# Designing a minibinder against a protein tyrosine phosphatase

The target was a protein tyrosine phosphatase from Mycobacteriaceae.

Target sequence: MKPRGVRRVALTLWSVLVLSIGGCGSDDLRAGSKIVIFLDTGNTGRSVMSEEVAKQFLAEKGWNDIIPLGRGVKVNPANIAPEKHAVELLKSRGIDVSAHVATQLTPDEARQATVILPVSFKNLGQVITFEPTTRDKSFLLSDYAVGKQEDIEDAWGKDLPAYQAALAQIDEYVPAALTKIHEAR

Starting binder: QFYSLRLKKGNRYFVFSYTPRYGIKAWEDDDDDFDNSDNSIAGSLSPENASLLSTSSDITFELFEAIAKKILSESSDDPIEVVEVVVV

Predicted complex (target, then binder):
């Protein structure tokens, strides 16, 4: 095959092959996709609700450039199930998280993330302490989303109204954060 | 800039963190317990010490450490032990 003839045929086939490869060759959707981590302490409440709200919002928008993950910065191995009121509220939206298992943020995940969005000032300090390379990509969720400097309501051990308040904040902040990330170059 | 200090005082543990945007944040934490709640200590501080948490950007680690130790020294004479330091 001549290099120039192959390059002209390969440019035509390359355009078709690039489209085909670009359409199917990227198992590395992660390499082309933005990884967004919603982070709380235990991955049993706020980060579970944030991940599920994110998935639903991205699906409704038809946006495929973001992989949303919920994680805990300090998962309790004796308490890995999702919190009852979070399960109930998500179920009322047709979302079943009953099989969710609390997942500890790993150093590799922290480094691979495009943006990390801790739900609280404490969780922000914790993730940068855990993995210092995250300093310049970790932002308080409320501030990143809408310029408010506040924690998402910590509903742990409280009744349904506290979970409703946390979910209301998540309903505001998660779509706003994802829109900002989607529109960034 | 990011600073973090984990400090032991008596049988209690405290974490102070600093970012230029948010200033100094502080919470109680326990080395042996998993903490699923946000235990900020800002609401329990004197007004003078609470104002130190809103210190302007670009402080040195040495000033940050001094502020953290000043805040913890208000409650008792128990010695303060530095358990963990992060400077980024």
């Amino acid at each position: 095959m001549k290099p120039r003839g192959v390059r002209r045929v390969a440019l035509t086939l390359w355009s078709v092959l690039v489209l085909s490869i670009g359409g199917c060759g990227s198992d590395d959707l992660r390499a082309g996709s933005k990884i967004v981590i919603f982070l709380d302490t235990g991955n049993t409440g706020r980060s579970v609700m944030s991940e599920e709200v994110a998935k639903q919002f991205l699906a409704e928008k038809g946006w495929n450039d973001i992989i949303p993950l919920g994680r805990g910065v300090k998962v309790n191995p004796a308490n890995i199930a999702p919190e009852k009121h979070a399960v109930e509220l998500l179920k009322s939206r047709g979302i079943d998280v009953s099989a969710h298992v609390a997942t500890q943020l790993t150093p590799d995940e922290a480094r691979q993330a495009t943006v990390i969005l801790p739900v609280s000032f404490k969780n922000l300090g914790q993730v940068i302490t855990f993995e210092p390379t995250t300093r310049d990509k970790s932002f308080l969720l409320s501030d990143y989303a809408v310029g408010k400097q506040e924690d998402i309501e910590d509903a742990w051990g409280k009744d349904l109204p506290a979970y409703q308040a946390a979910l209301a904040q998540i309903d505001e902040y998660v779509p706003a954060a994802l829109t900002k990330i989607h529109e960034a170059r | 800039q990011f600073y973090s200090l984990r400090l032991k005082k008596g049988n209690r543990y405290f974490v102070f963190s600093y970012t230029p945007r948010y200033g100094i944040k502080a919470w109680e934490d326990d080395d042996d317990d998993f903490d699923n709640s946000d235990n900020s200590i800002a609401g329990s501080l004197s007004p003078e010490n609470a104002s130190l948490l809103s210190t302007s950007s670009d402080i040195t680690f040495e000033l940050f450490e001094a502020i953290a130790k000043k805040i913890l020294s208000e409650s008792s004479d128990d010695p303060i032990e530095v358990v963990e330091v992060v400077v980024v």

All structures and binding effects described here were predicted rather than measured.

## Variant 1

With Y22V + K25D + F34Y, the binder was predicted to bind far worse than the starting design, the initial baseline. Binder Y22 had lain against target F121, L124, L140, D143 and Q149, hydrogen-bonding to D143. The smaller valine reached only F121, which binder D25 now hardly met. These losses probably outweighed binder Y34's added contact with target P77.

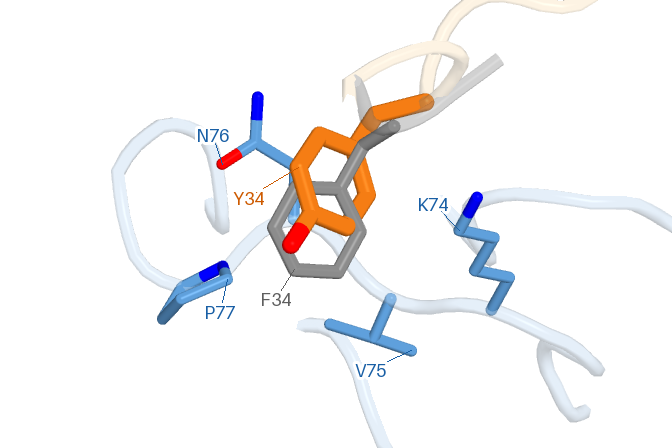
F34Y, with the old side chain gray, the new one orange, and target K74, V75, N76 and P77 blue. Only one of the repeated predictions is pictured each time, with dashes for its possible hydrogen bonds; the text counts only contacts that most of the models share.

## Variant 2

Swapping in Y22D + F34L + D35E left a much weaker predicted binder. Binder D22 put a negative charge near target D143, probably replacing a hydrogen bond with repulsion, and binder R21 lost its salt bridge there. L34 gave up the ring's packing along target K74, V75 and N76.

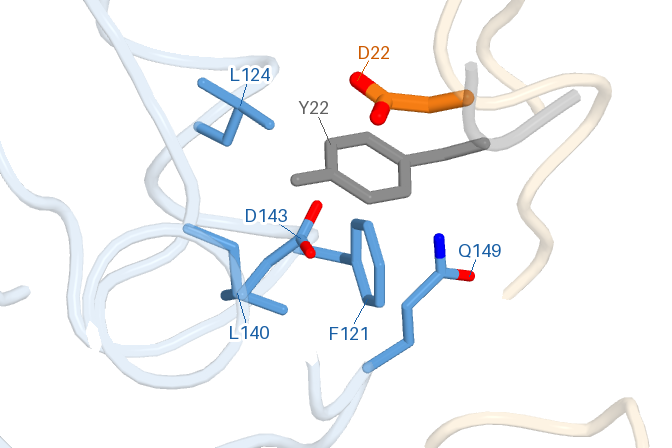
Y22D beside target F121, L124, L140, D143 and Q149.

## Variant 3

When modeled, F34Y + N36Q + V82I appeared to leave binding about the same. Binder Y34 reached target P77, Q36 met target T41 and W156 and hydrogen-bonded to T44, and I82 made no lasting contact. The extra contacts brought no evident benefit, and the baseline stayed.

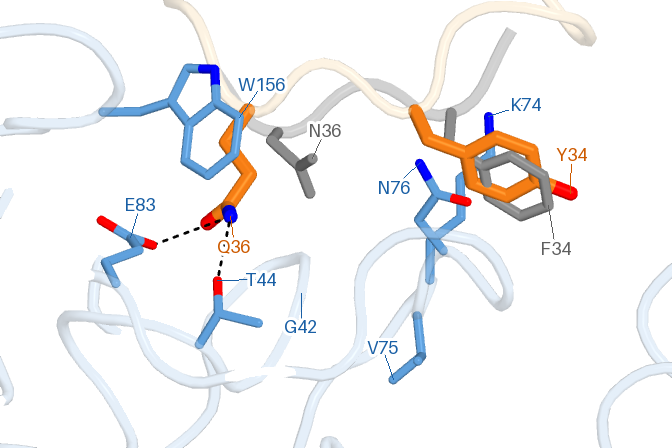
N36Q and F34Y among target residues including T44, K74, N76 and W156.

## Variant 4

Introducing K25F + W27A + D38Y impaired predicted binding. Binder F25 spread across target F121, L124 and G125, but A27 lacked the bulk to cover target K122. Y38 rested on that lysine instead, giving up a backbone hydrogen bond to target D154. The binder also shifted, obscuring which change mattered.

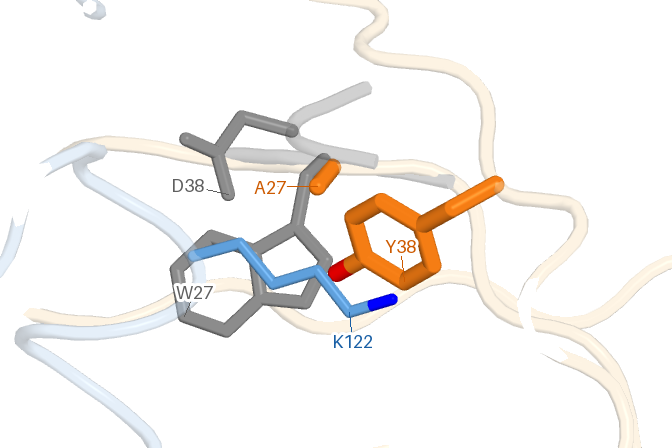
D38Y and W27A near target K122, with the old binder overlaid on the new pose.

## Variant 5

The set F2L + S37K + D38Q fell far below the baseline in predicted binding. Binder L2 kept target G125 and I128 and added T129, but lost R135, suggesting that the aromatic ring spanned this helical surface better. Q38 lost the backbone hydrogen bond to target D154, another possible cost.

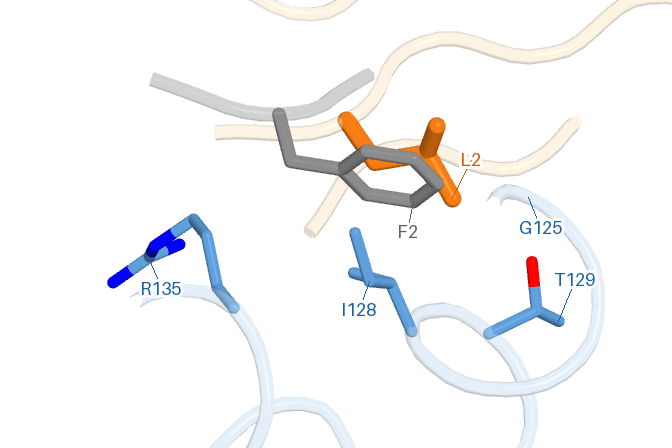
F2L beside target G125, I128, T129 and R135.

## Variant 6

According to the prediction, Q1M + D33G + N36Q bound better, and it became the baseline. The longer amide of binder Q36 hydrogen-bonded to target T44 and N79 and nestled against G42 and W156. G33 gave up a backbone hydrogen bond to target K74, while binder D35 gained one to target K122. M1 remained peripheral. Since N36Q had brought no gain within variant 3, glycine's flexibility may have helped the loop settle, although no change was isolated.

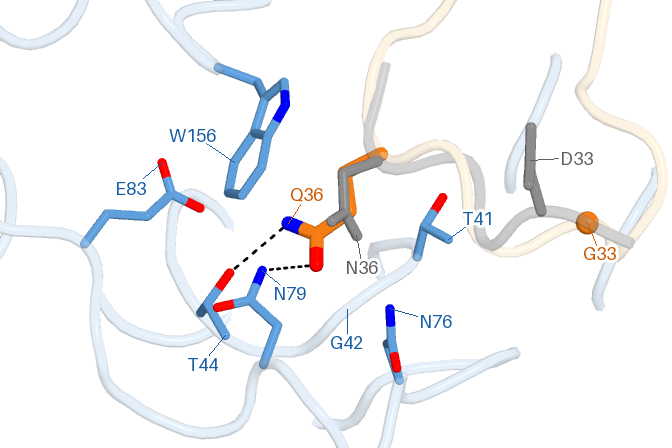
N36Q and D33G among target residues including G42, T44, N79 and W156.

## Variant 7

Once R21N + G33D + I67L was made, the binder was expected to bind far worse than the new baseline. Neutral binder N21 could not keep the salt bridge to target D143. Restoring binder D33 coincided with losing the loop's hydrogen bonds to target K122 and N79, consistent with a role for glycine. L67 stayed off the interface.

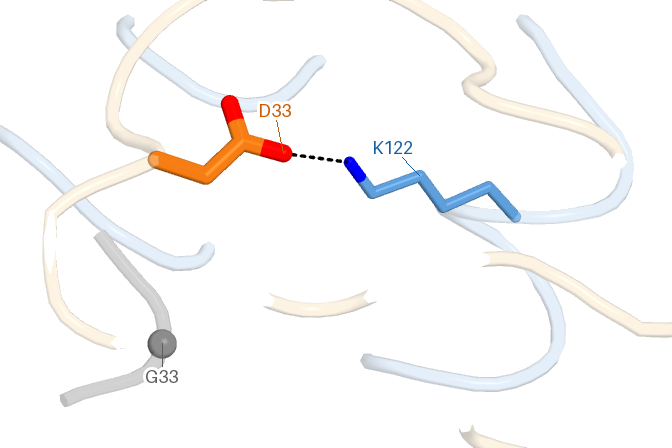
G33D with target K122, the old binder overlaid on the new pose.

## Variant 8

Swapping in D35N + S51K + S57T gave an about equally good predicted binder, and the baseline stayed. Binder N35 preserved the backbone hydrogen bond to target K122, which apparently needed no negative charge. Neither other position contacted the target steadily.

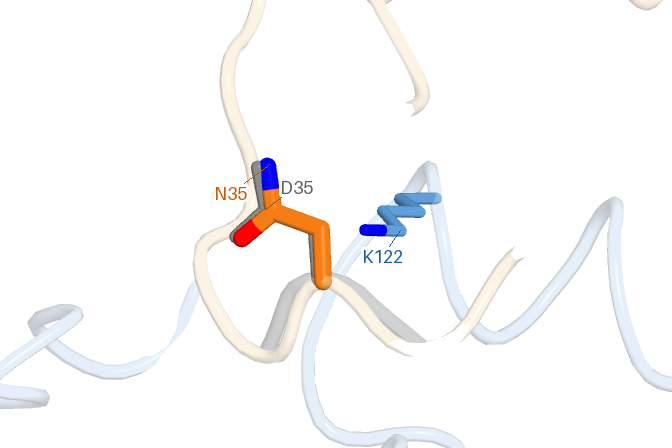
D35N beside target K122.

## Variant 9

Modeling F2L + F34L + D38N suggested severely impaired binding. Both binder leucines covered less than the rings had: L2 kept only target I128, and L34 lost target V75 and P77. In the baseline, binder D38 formed a salt bridge with target R46 and a hydrogen bond with S120. N38 lost both, though it hydrogen-bonded to target R46 and D151.

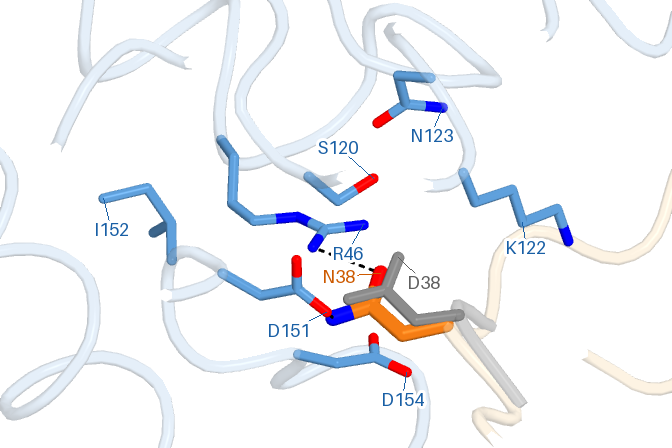
D38N among target residues including R46, S120, D151 and D154.

## Variant 10

When introduced, M1Q + K25R + F34D weakened predicted binding. Binder R25 still lay against target F121, and Q1 was peripheral, making D34 the likeliest cause. It hydrogen-bonded to target N76 but abandoned K74, V75 and P77, apparently a poor exchange for broad ring contact.

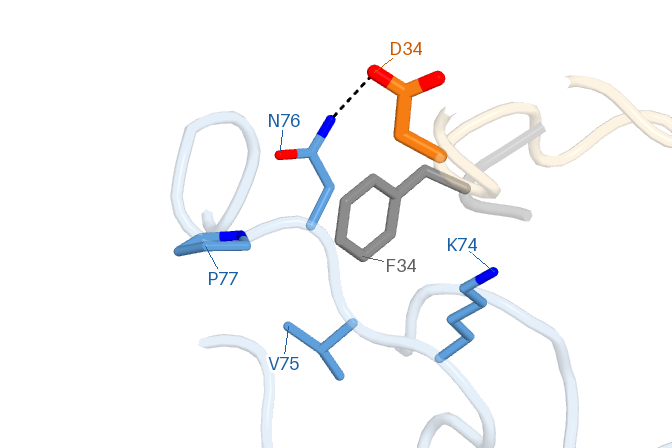
F34D beside target K74, V75, N76 and P77.

## Variant 11

The set D29I + Q36S + V88A underperformed the baseline in predicted binding. Binder S36 seemed too short to hydrogen-bond to target T44 and N79. A88 kept its backbone hydrogen bond to target R135 but no longer packed against it. Binder position 29 had little contact to lose.

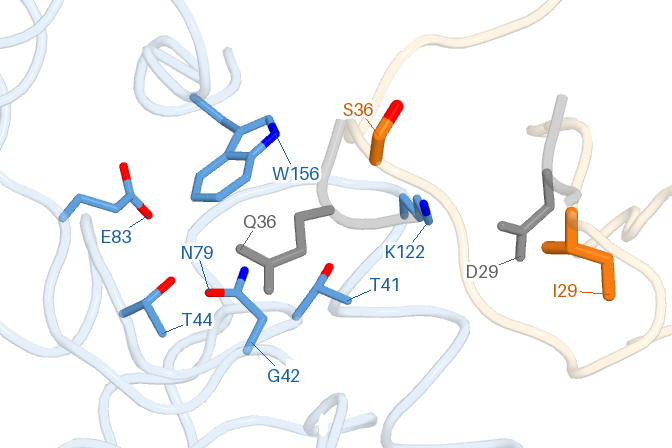
Q36S and D29I with target residues including T44, N79, K122 and W156.

## Variant 12

By prediction, S4Y + Y22M + Q36Y bound far worse than the baseline. Binder M22 retained only target Q149, and Y36 leaned on target W156 without glutamine's hydrogen bonds. Y4 found target K122 and G125, but the binder moved and its R21 lost the salt bridge to target D143.

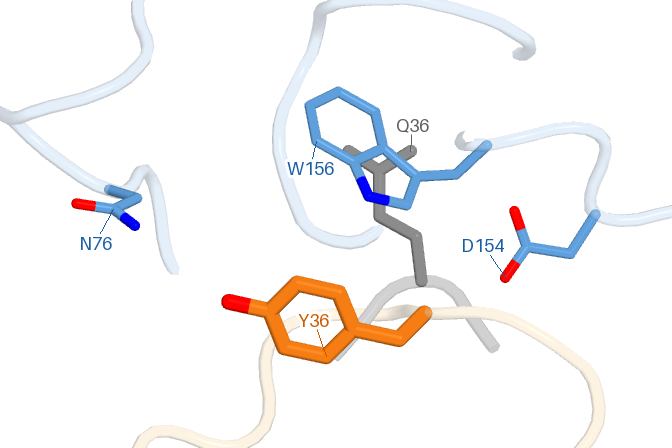
Q36Y near target N76, D154 and W156, with the old binder overlaid on the new pose.

## Variant 13

With R21K + F34E + E84F, the binder was expected to bind worse. Its K21 preserved the salt bridge to target D143, and F84 gained contacts with target K2, R7 and T129. E34, however, lost the ring's packing, perhaps explaining why the pose moved and binder Q36 let go of target G42 and T44.

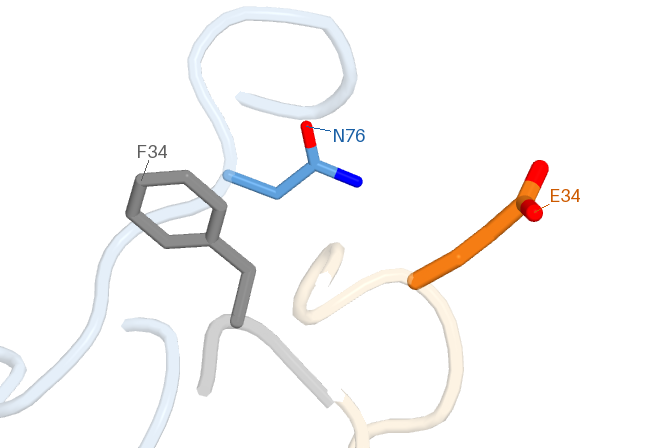
F34E near target N76, with the old binder overlaid on the new pose.

## Variant 14

Swapping in D32E + D35E + S37E left a weaker predicted binder. Binder E35 kept its backbone hydrogen bond to target K122, whereas E37 traded its own for contact with target W156. Binder D38 lost its bonds to target R46 and S120, suggesting that the bulkier, more acidic loop sat less well.

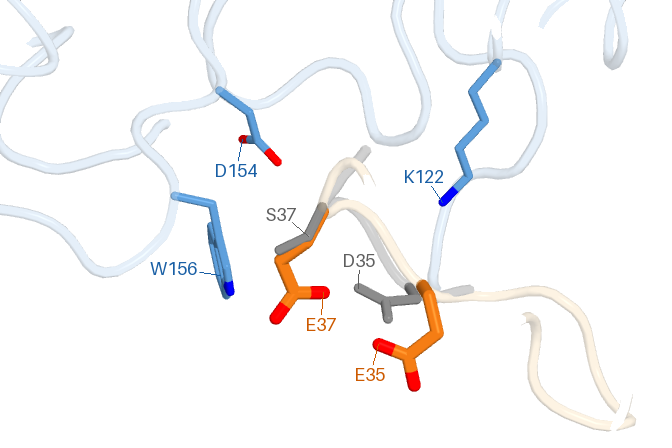
S37E and D35E beside target K122, D154 and W156.

## Variant 15

As modeled, Q36M + D38V + V88L appeared to impair binding greatly. Nonpolar binder M36 and V38 could not replace the side-chain hydrogen bonds, and both lost steady target contact as the binder shifted. L88 still lay against target P132 and R135, without the backbone hydrogen bond.

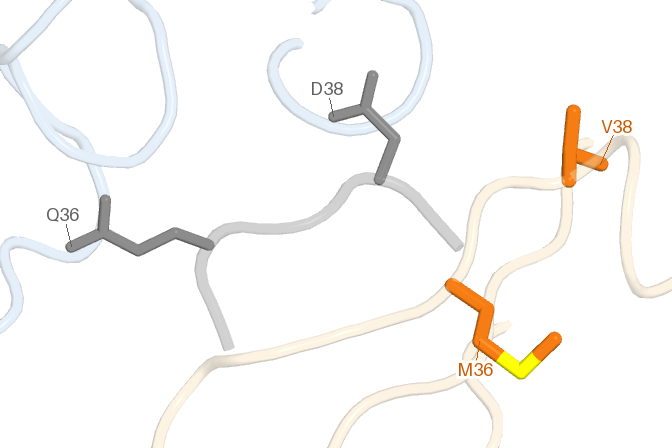
D38V and Q36M, with the old binder overlaid on the new pose.

## Variant 16

Introducing K9V + F34Y + E74D improved predicted binding, and this variant became the baseline. Binder Y34 covered target K74, V75, N76 and P77 just as F34 had, while binder V9 and D74 made no lasting target contact. The contacts did not explain the gain.

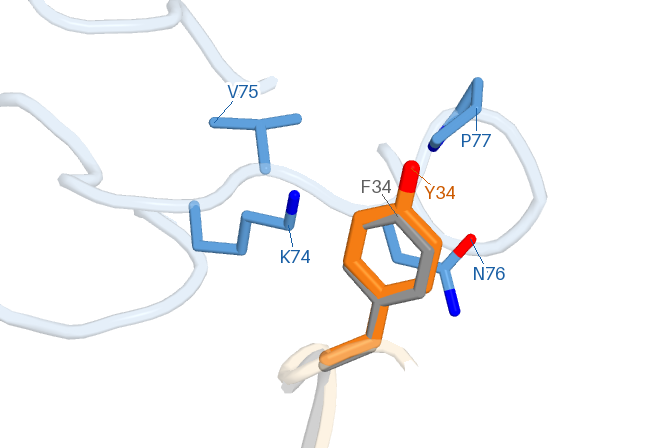
F34Y beside target K74, V75, N76 and P77.

## Variant 17

The set F2R + D29E + Q36E fell far short of the baseline in predicted binding. Binder E36 lost the hydrogen bonds to target T44 and N79 and brought negative charge near target D40 and E83, probably causing repulsion. Binder R2 gained a hydrogen bond to the backbone of target R135 but lost G125. E29 only grazed the target.

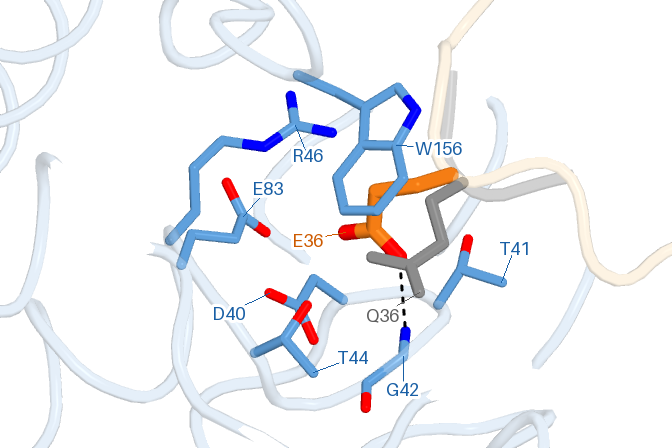
Q36E among target residues including D40, T44, E83 and W156.

## What the predictions favored

The best design was variant 16, carrying Q1M + K9V + D33G + F34Y + N36Q + E74D relative to the start.

Final binder: MFYSLRLKVGNRYFVFSYTPRYGIKAWEDDDDGYDQSDNSIAGSLSPENASLLSTSSDITFELFEAIAKKILSDSSDDPIEVVEVVVV

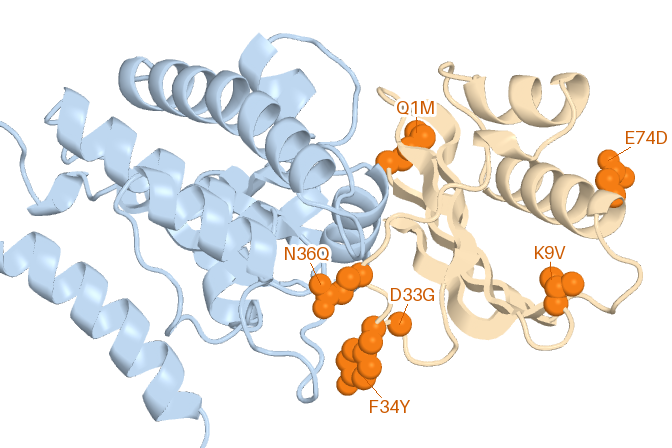
The final complex, with the target pale blue, the binder pale orange, and side chains that differ from the start as orange spheres.

Because changes came in groups, these preferences are inferences. The predictions favored aromatic rings at three binder positions: F2 against target G125, I128 and R135; Y22 against target F121, L124 and L140, with a hydrogen bond to D143; and Y34 or F34 along target K74 to P77. In support, positive binder R21 paired with target D143, K25 and W27 covered target F121 and K122 respectively, and V88 met target P132 and R135.

In the binder's loop, they favored specific polar contacts: neutral Q36 reaching target T44 and N79, acidic D38 pairing with target R46, and backbone hydrogen bonds from positions 35 and 37 to target K122, possibly helped by a flexible binder G33.

They disfavored replacing the rings with nonaromatic side chains, removing the positive charge at binder position 21, placing acids at 22, 34 or 36, and putting nonpolar residues at 36 and 38. New contacts elsewhere did not make up for such losses.